The target was a ribosomal protein L18e/L15P domain-containing protein from Pentapetalae.

Target sequence: MRYVLRVFVSAKHMTAKVVEGNNGREVASASSVEHALRSAFEWGKGCDARAAASVGEVLAMRLKTEAPEVGVGGGVHLNVEKEIKKKSVDNGDKVWTVVNALRKRGIKVFVTDDHS

Starting nanobody, numbered sequentially along the chain: EVKLVESGGGLVQPGGSLRLSCAASGRTSLIIIMGWYRQTPGKQRDLVAGIFISGITNYGDSVKGRFTISRDNTKNTVYLQMNSLKPEDTAVYYCAAADIRKTSDDDFPYWGQGTQVTVSS

The predicted pose of the binder on its target:
């Protein structure tokens, strides 16, 4: 089973999800719209690098506790074409911030450059 | 469950300092954020400072530069160092925490009982 990291970035919010590659079923997610995350940060000024790092840290914790076959085990895949190259430079940097937060907490993140 | 116990509140003169502490006990391994909120009578609780398990911090605009939140993960304790205190900082200060569970509520699942801070000229 391949697990895929998807990151959705808007001017004010970010959501990071891990889904099953074959059916899109959500395995875990974290979002800046969650009350706990929103309450601790100033989202009215937009989604910044601190927001991206915080979302990544929470996703990592959830992967390790709720989906250990991914978070402790096989890791996740990032499609660079989809998740980085199709975004603005600033938003692509936020995706890399999420990846770095996952790796810092021991989640294996495999970077692929699929052209499909 | 998680239990939060605050300490360190009191009466100080303007320009003074206080250090608040919040000790978490119980099932603390799943906590993702701890923070401080404050409430004056007739108003909603306002964010003062939050700290994530990663160490990333956030502050309310009125306290930036004056207050510092920190955490000792070995004791599951967060601290709020409050410097250059002003009369408008007078409030009940609450410790709050959330764990990894998503909730539909607009509130944190865990709160302390609160500690009074009074800044009187």

All structures and outcomes were computed rather than measured, with each effect judged by comparing the scores of predicted interfaces.

N58F/K102Y, in CDR2 and CDR3, was predicted to be very damaging, and the starting design remained the reference. The binder's Asn58 had rested against target Phe41, while its Lys102 formed a salt bridge with target Glu26, hydrogen-bonded to Ser29 and lay along Glu34 and the like-charged Arg62. Tyrosine cannot supply that salt bridge, but the variant could not be placed reliably, so neither change could be singled out.

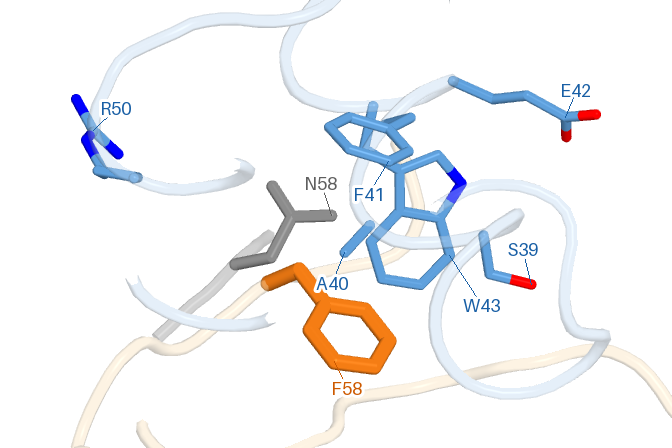
N58F is shown near target Ala40, Phe41 and Arg50, with the old side chain gray, the new one orange and target residues blue. Throughout, dashed lines are the polar contacts of just the one model drawn; the text goes by what most predictions agree on, which may be fewer bonds.

With I56S/A98S/K102L, predicted binding was far weaker than for the reference. In CDR2, serine shortened a hydrophobic side chain that had met target Ala53; in CDR3, Ala98 had only grazed target Ala36, and leucine removed the charge at 102. Losing both packing and charge pairing may explain the result, although no dependable binding geometry emerged.

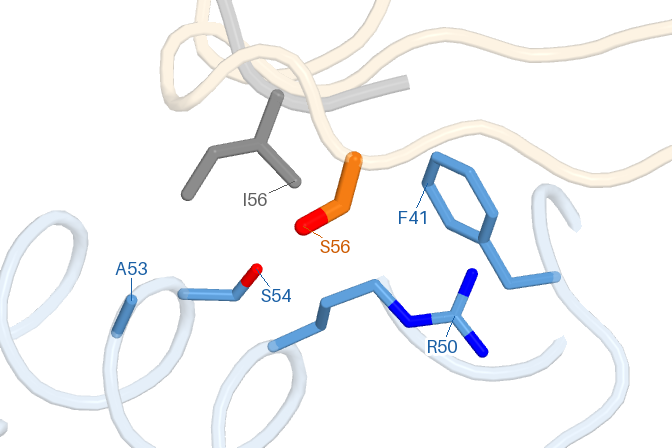
I56S is shown beside target Phe41, Arg50, Ala53 and Ser54.

I33R/K102L was far inferior by the score. Arginine put a long, charged group where Ile33 of CDR1 had touched the small, nonpolar target Ala40, plausibly a poor match. However, the binder's position was uncertain, and every variant so far had also lost Lys102, which could have been a shared cause.

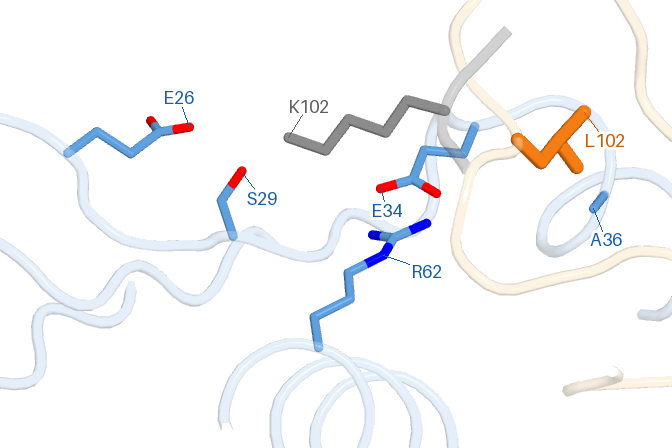
K102L is shown near target Glu26, Ser29, Glu34 and Arg62, with the variant overlaid on the reference pose.

The CDR3 pair K102E/D105H was predicted to weaken binding greatly. Glutamate reversed the charge beside the acidic target residues Glu26 and Glu34, whereas the binder's Asp105 had only brushed target His35. Repulsion is a reasonable inference, though there was no trustworthy complex in which to check it.

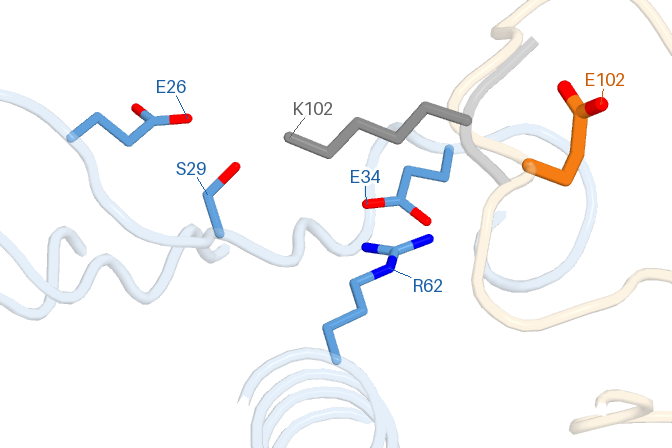
K102E is shown among target Glu26, Ser29, Glu34 and Arg62.

A98W/D106N, also in CDR3, was inferior by the score. The binder's Ala98 and Asp106 had made only marginal contact with target Ala36 and His35, respectively. Tryptophan may have been too bulky for the space, but the variant's placement was too uncertain to tell.

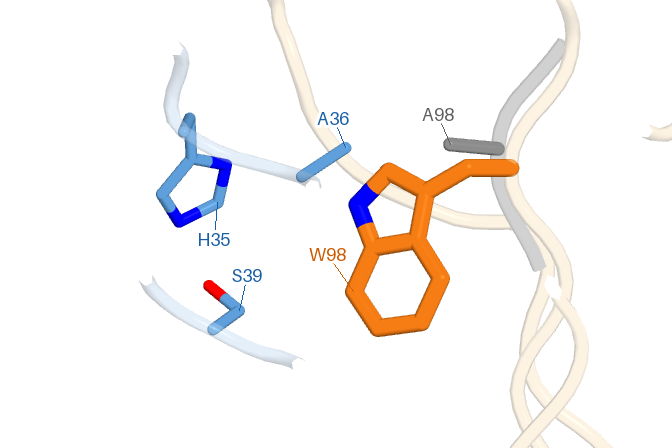
A98W is shown next to target His35, Ala36 and Ser39.

F52M/T57I, both in CDR2, was predicted to strengthen binding and became the reference. The binder's Phe52 had lain against target Leu37, Phe41 and Ser54; Met52 met Ala40 and Trp43 instead. Position 57 lost its backbone hydrogen bond to target Arg50 and only skimmed Trp43, while binder Phe108 gained contact with target His35. Flexible methionine may have fitted more easily than a rigid ring, but this exchange of contacts did not clearly explain the gain.

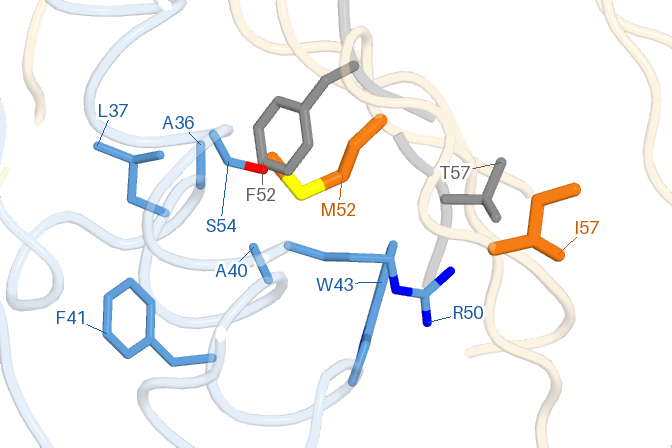
F52M/T57I is shown with target Leu37, Ala40, Phe41, Trp43, Arg50 and Ser54.

For I53M/R101W/F108N, predicted binding was weaker than for the new reference. Position 53 in CDR2 stayed peripheral. In CDR3, Trp101 reached target Thr65, but the smaller, polar Asn108 gave up most of the contact with target His35. The binder shifted, engaging target Glu57 while losing Ile100's packing against Thr65 and Asp106's backbone hydrogen bond to His35. Those losses may have outweighed the additions.

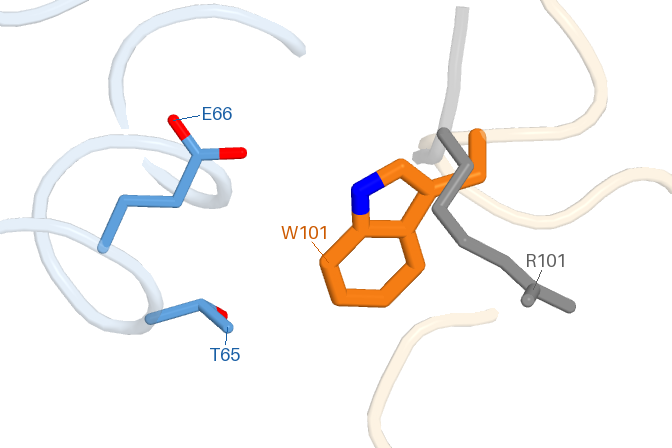
R101W is shown beside target Thr65 and Glu66.

I32V/N58L was predicted to be severely damaging. In the reference, Ile32 of CDR1 sat against target Ala36, Val58 and Met61, and the binder's Asn58 against target Trp43. Valine offers less reach into that hydrophobic patch, and leucine lacks asparagine's polar amide. Either could have mattered, as the variant had no reliable placement.

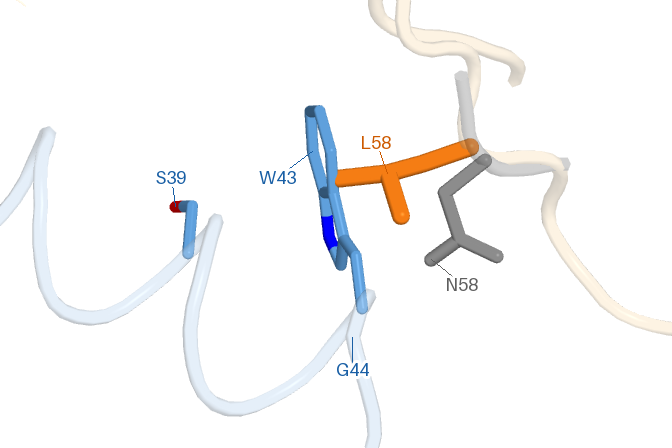
N58L is shown near target Ser39, Trp43 and Gly44, with the variant superimposed on the reference pose.

I32Q/D106S gave weaker predicted binding. In a shifted pose, the binder's Gln32 hydrogen-bonded to target Glu57 and kept Val58, but left Ala36 and Met61. Its Ser106 lost the salt bridge to target Arg38 and the backbone hydrogen bond to His35 that aspartate had made. The new polar contacts apparently did not repay the lost packing and charge pairing.

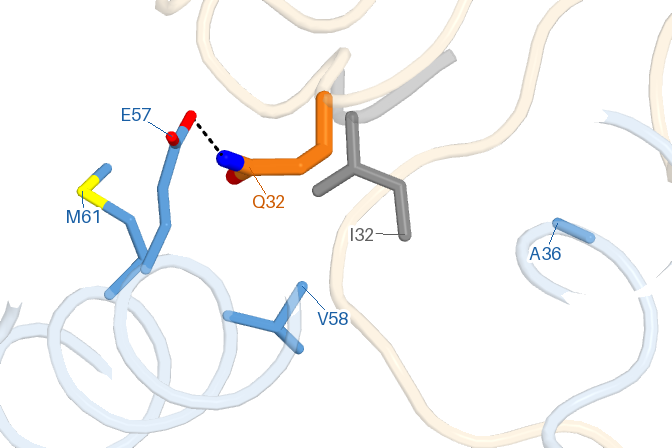
I32Q is shown with target Ala36, Glu57, Val58 and Met61.

L30G/M52L/K102R, with a change in each CDR, was inferior by the score. The binder moved: Leu52 met target Phe41 and Ser54 instead of Ala40 and Trp43, and Arg102 bonded to target Ser29 and Glu34 but sat near the positive Arg62. Position 30 stayed marginal, and binder Phe108 lost its packing against target His35. Repulsion or a loop loosened by glycine may have contributed.

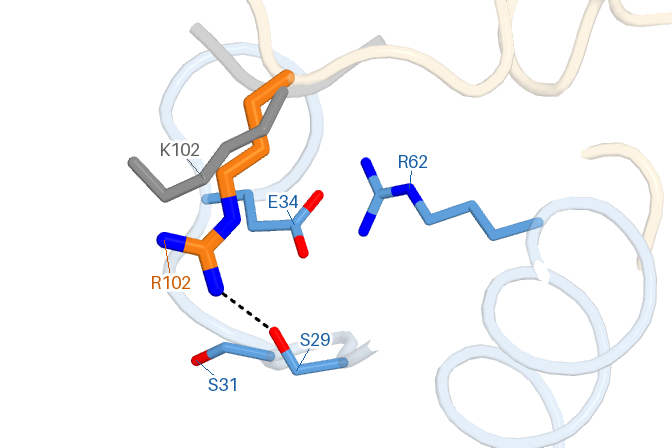
K102R is shown among target Ser29, Ser31, Glu34 and Arg62.

T103L/D107G, in CDR3, was superior by the score and was carried forward as the reference. The binder's Thr103 had scarcely reached the target, whereas Leu103 packed against target Glu34 and Val58 and paired its backbone with those of His35 and Ala36. Gly107 had no steady contact in this model. The pose shifted, adding a hydrogen bond from framework Tyr37 to target Ser39. Leucine may have anchored the loop while glycine let it rearrange, but neither was tested alone.

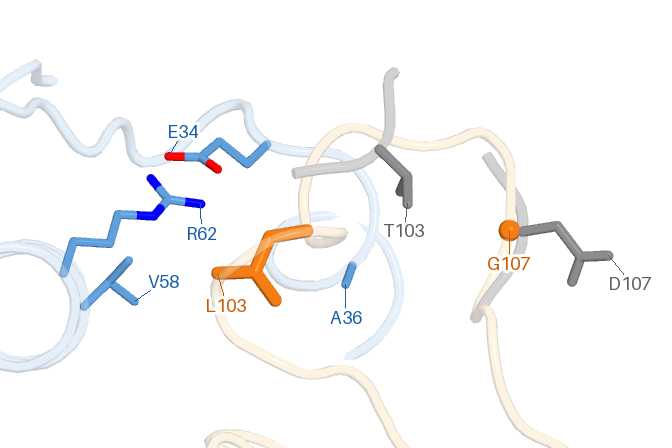
T103L/D107G is shown with target Glu34, Ala36, Val58 and Arg62, with the old binder overlaid on the new pose.

N58Q/D105Q was predicted to weaken binding. The binder's Asn58 had by now acquired a hydrogen bond to the backbone of target Ala40; Gln58 lost it while still touching Phe41. Gln105 likewise lost a backbone hydrogen bond to target His35, although binder Gly107 gained one. Glutamine's extra methylene may have carried the amide at 58 past its partner.

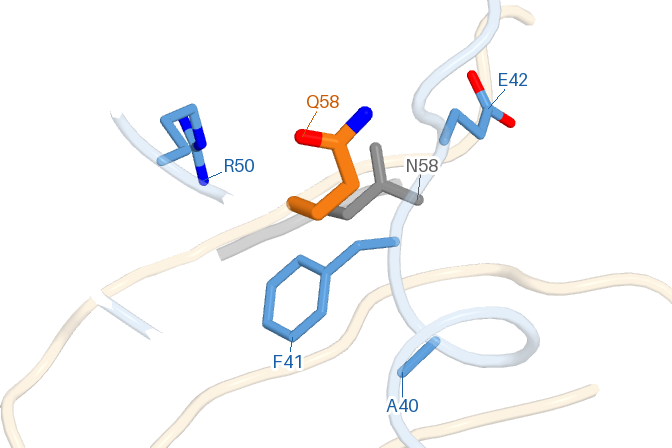
N58Q is shown beside target Ala40, Phe41, Glu42 and Arg50.

G50V/I53P/D105T was predicted to be advantageous and became the reference. In CDR2, Val50 placed a hydrophobic side chain against target Ala40 and Phe41, which glycine had hardly reached. Pro53 and Thr105 touched the target only lightly, binder Ile33 and Leu47 lost some packing, and binder Lys64 came near the like-charged target Arg50. Filling the space at 50 is the most direct explanation, though the changes were not separated.

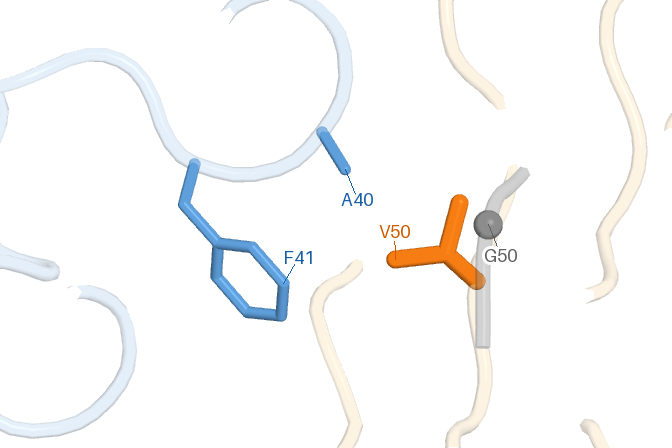
G50V is shown next to target Ala40 and Phe41.

With I56T/K102R, predicted binding was weaker. The binder's Ile56 had spanned target Phe41, Arg50 and Ala53; the smaller, more polar threonine lost Ala53. The hydrogen bond from binder Tyr37 to target Ser39 also disappeared. Neither residue at 102 held a steady contact, which suggests that position 56 mattered more.

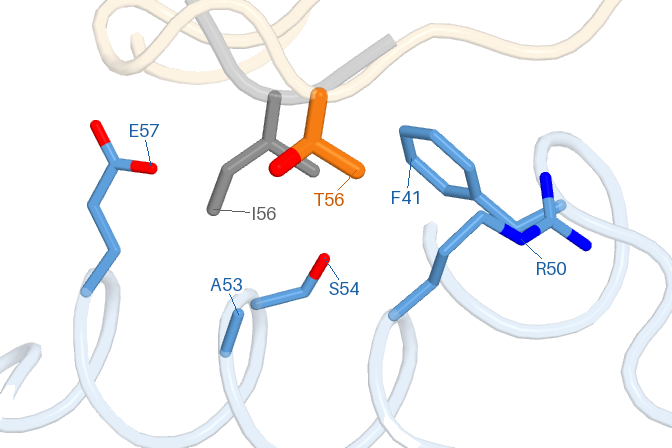
I56T is shown among target Phe41, Arg50, Ala53, Ser54 and Glu57.

I32H/D106T was far inferior to the reference by the score. The binder's His32 touched target Glu57, Val58 and Met61 just as isoleucine had, and position 106 stayed at the edge of target His35. The contacts therefore did not explain the drop, although a flat, polar ring may suit that largely hydrophobic patch poorly.

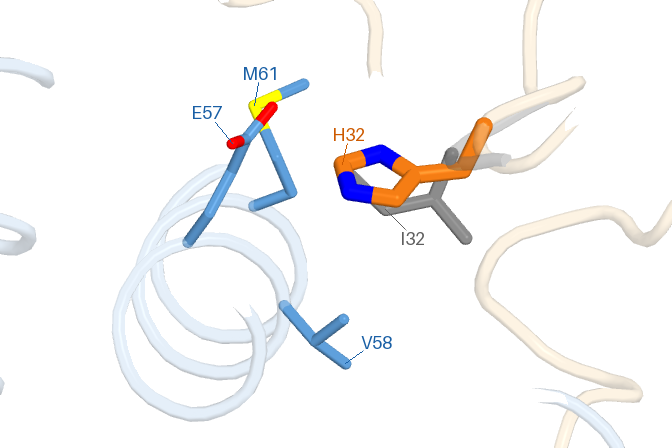
I32H is shown against target Glu57, Val58 and Met61.

I56T/K102R/S104G was predicted to be damaging. Here the binder's Thr56 kept only target Phe41, losing Arg50 and Ala53. Arg102 again had no steady partner, and position 104 in CDR3 remained on the fringe of target Glu34 and His35. Adding glycine did not rescue the earlier pair, and reduced packing at 56 remained the likeliest cause.

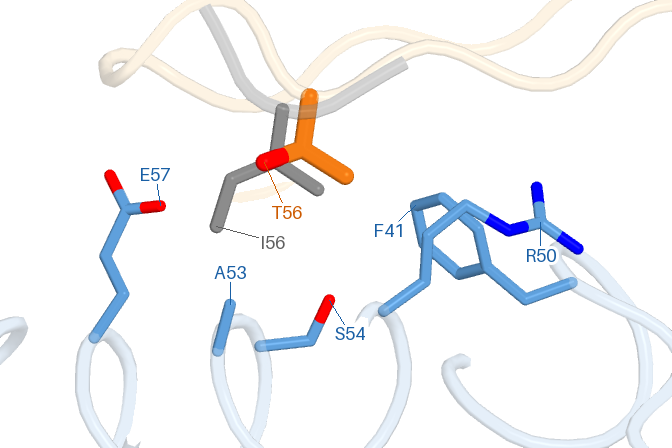
I56T is shown in this variant with target Phe41, Arg50 and Ala53.

The best design overall carried G50V/F52M/I53P/T57I/T103L/D105T/D107G. It was far superior to the start by the score, and its interface was predicted with confidence.

Final sequence: EVKLVESGGGLVQPGGSLRLSCAASGRTSLIIIMGWYRQTPGKQRDLVAVIMPSGIINYGDSVKGRFTISRDNTKNTVYLQMNSLKPEDTAVYYCAAADIRKLSTDGFPYWGQGTQVTVSS

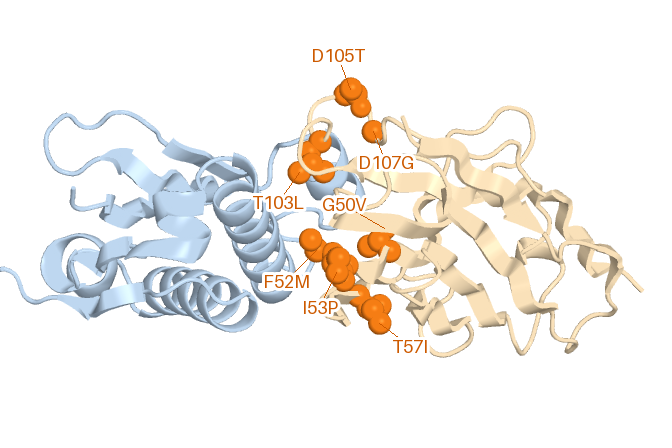
The final complex is shown with the target pale blue, the binder pale orange and the side chains that differ from the start as orange spheres.

The predictions favored aliphatic side chains over two areas of the target. Binder Val50, Met52 and Ile56 surrounded target Phe41, while Ile32, Ile100 and Leu103 covered the target helix bearing Val58, Met61, Arg62 and Thr65. Hydrogen bonds framed this packing: binder Tyr37 to target Ser39, binder Ser54 to target Glu57, and the short amide of binder Asn58 to target Ala40 and Arg50. In the final model, the CDR3 backbone at both Leu103 and Gly107 also bonded to target His35 and Ala36.

The predictions disfavored variants with smaller or polar replacements for binder Ile32 and Ile56, or with a longer or nonpolar residue in place of Asn58. They also favored keeping Lys102 and Asp106, since every variant that replaced either was inferior by the score, although neither was a main contact in the final model. Because changes always came in groups, these preferences for individual positions remained inferences.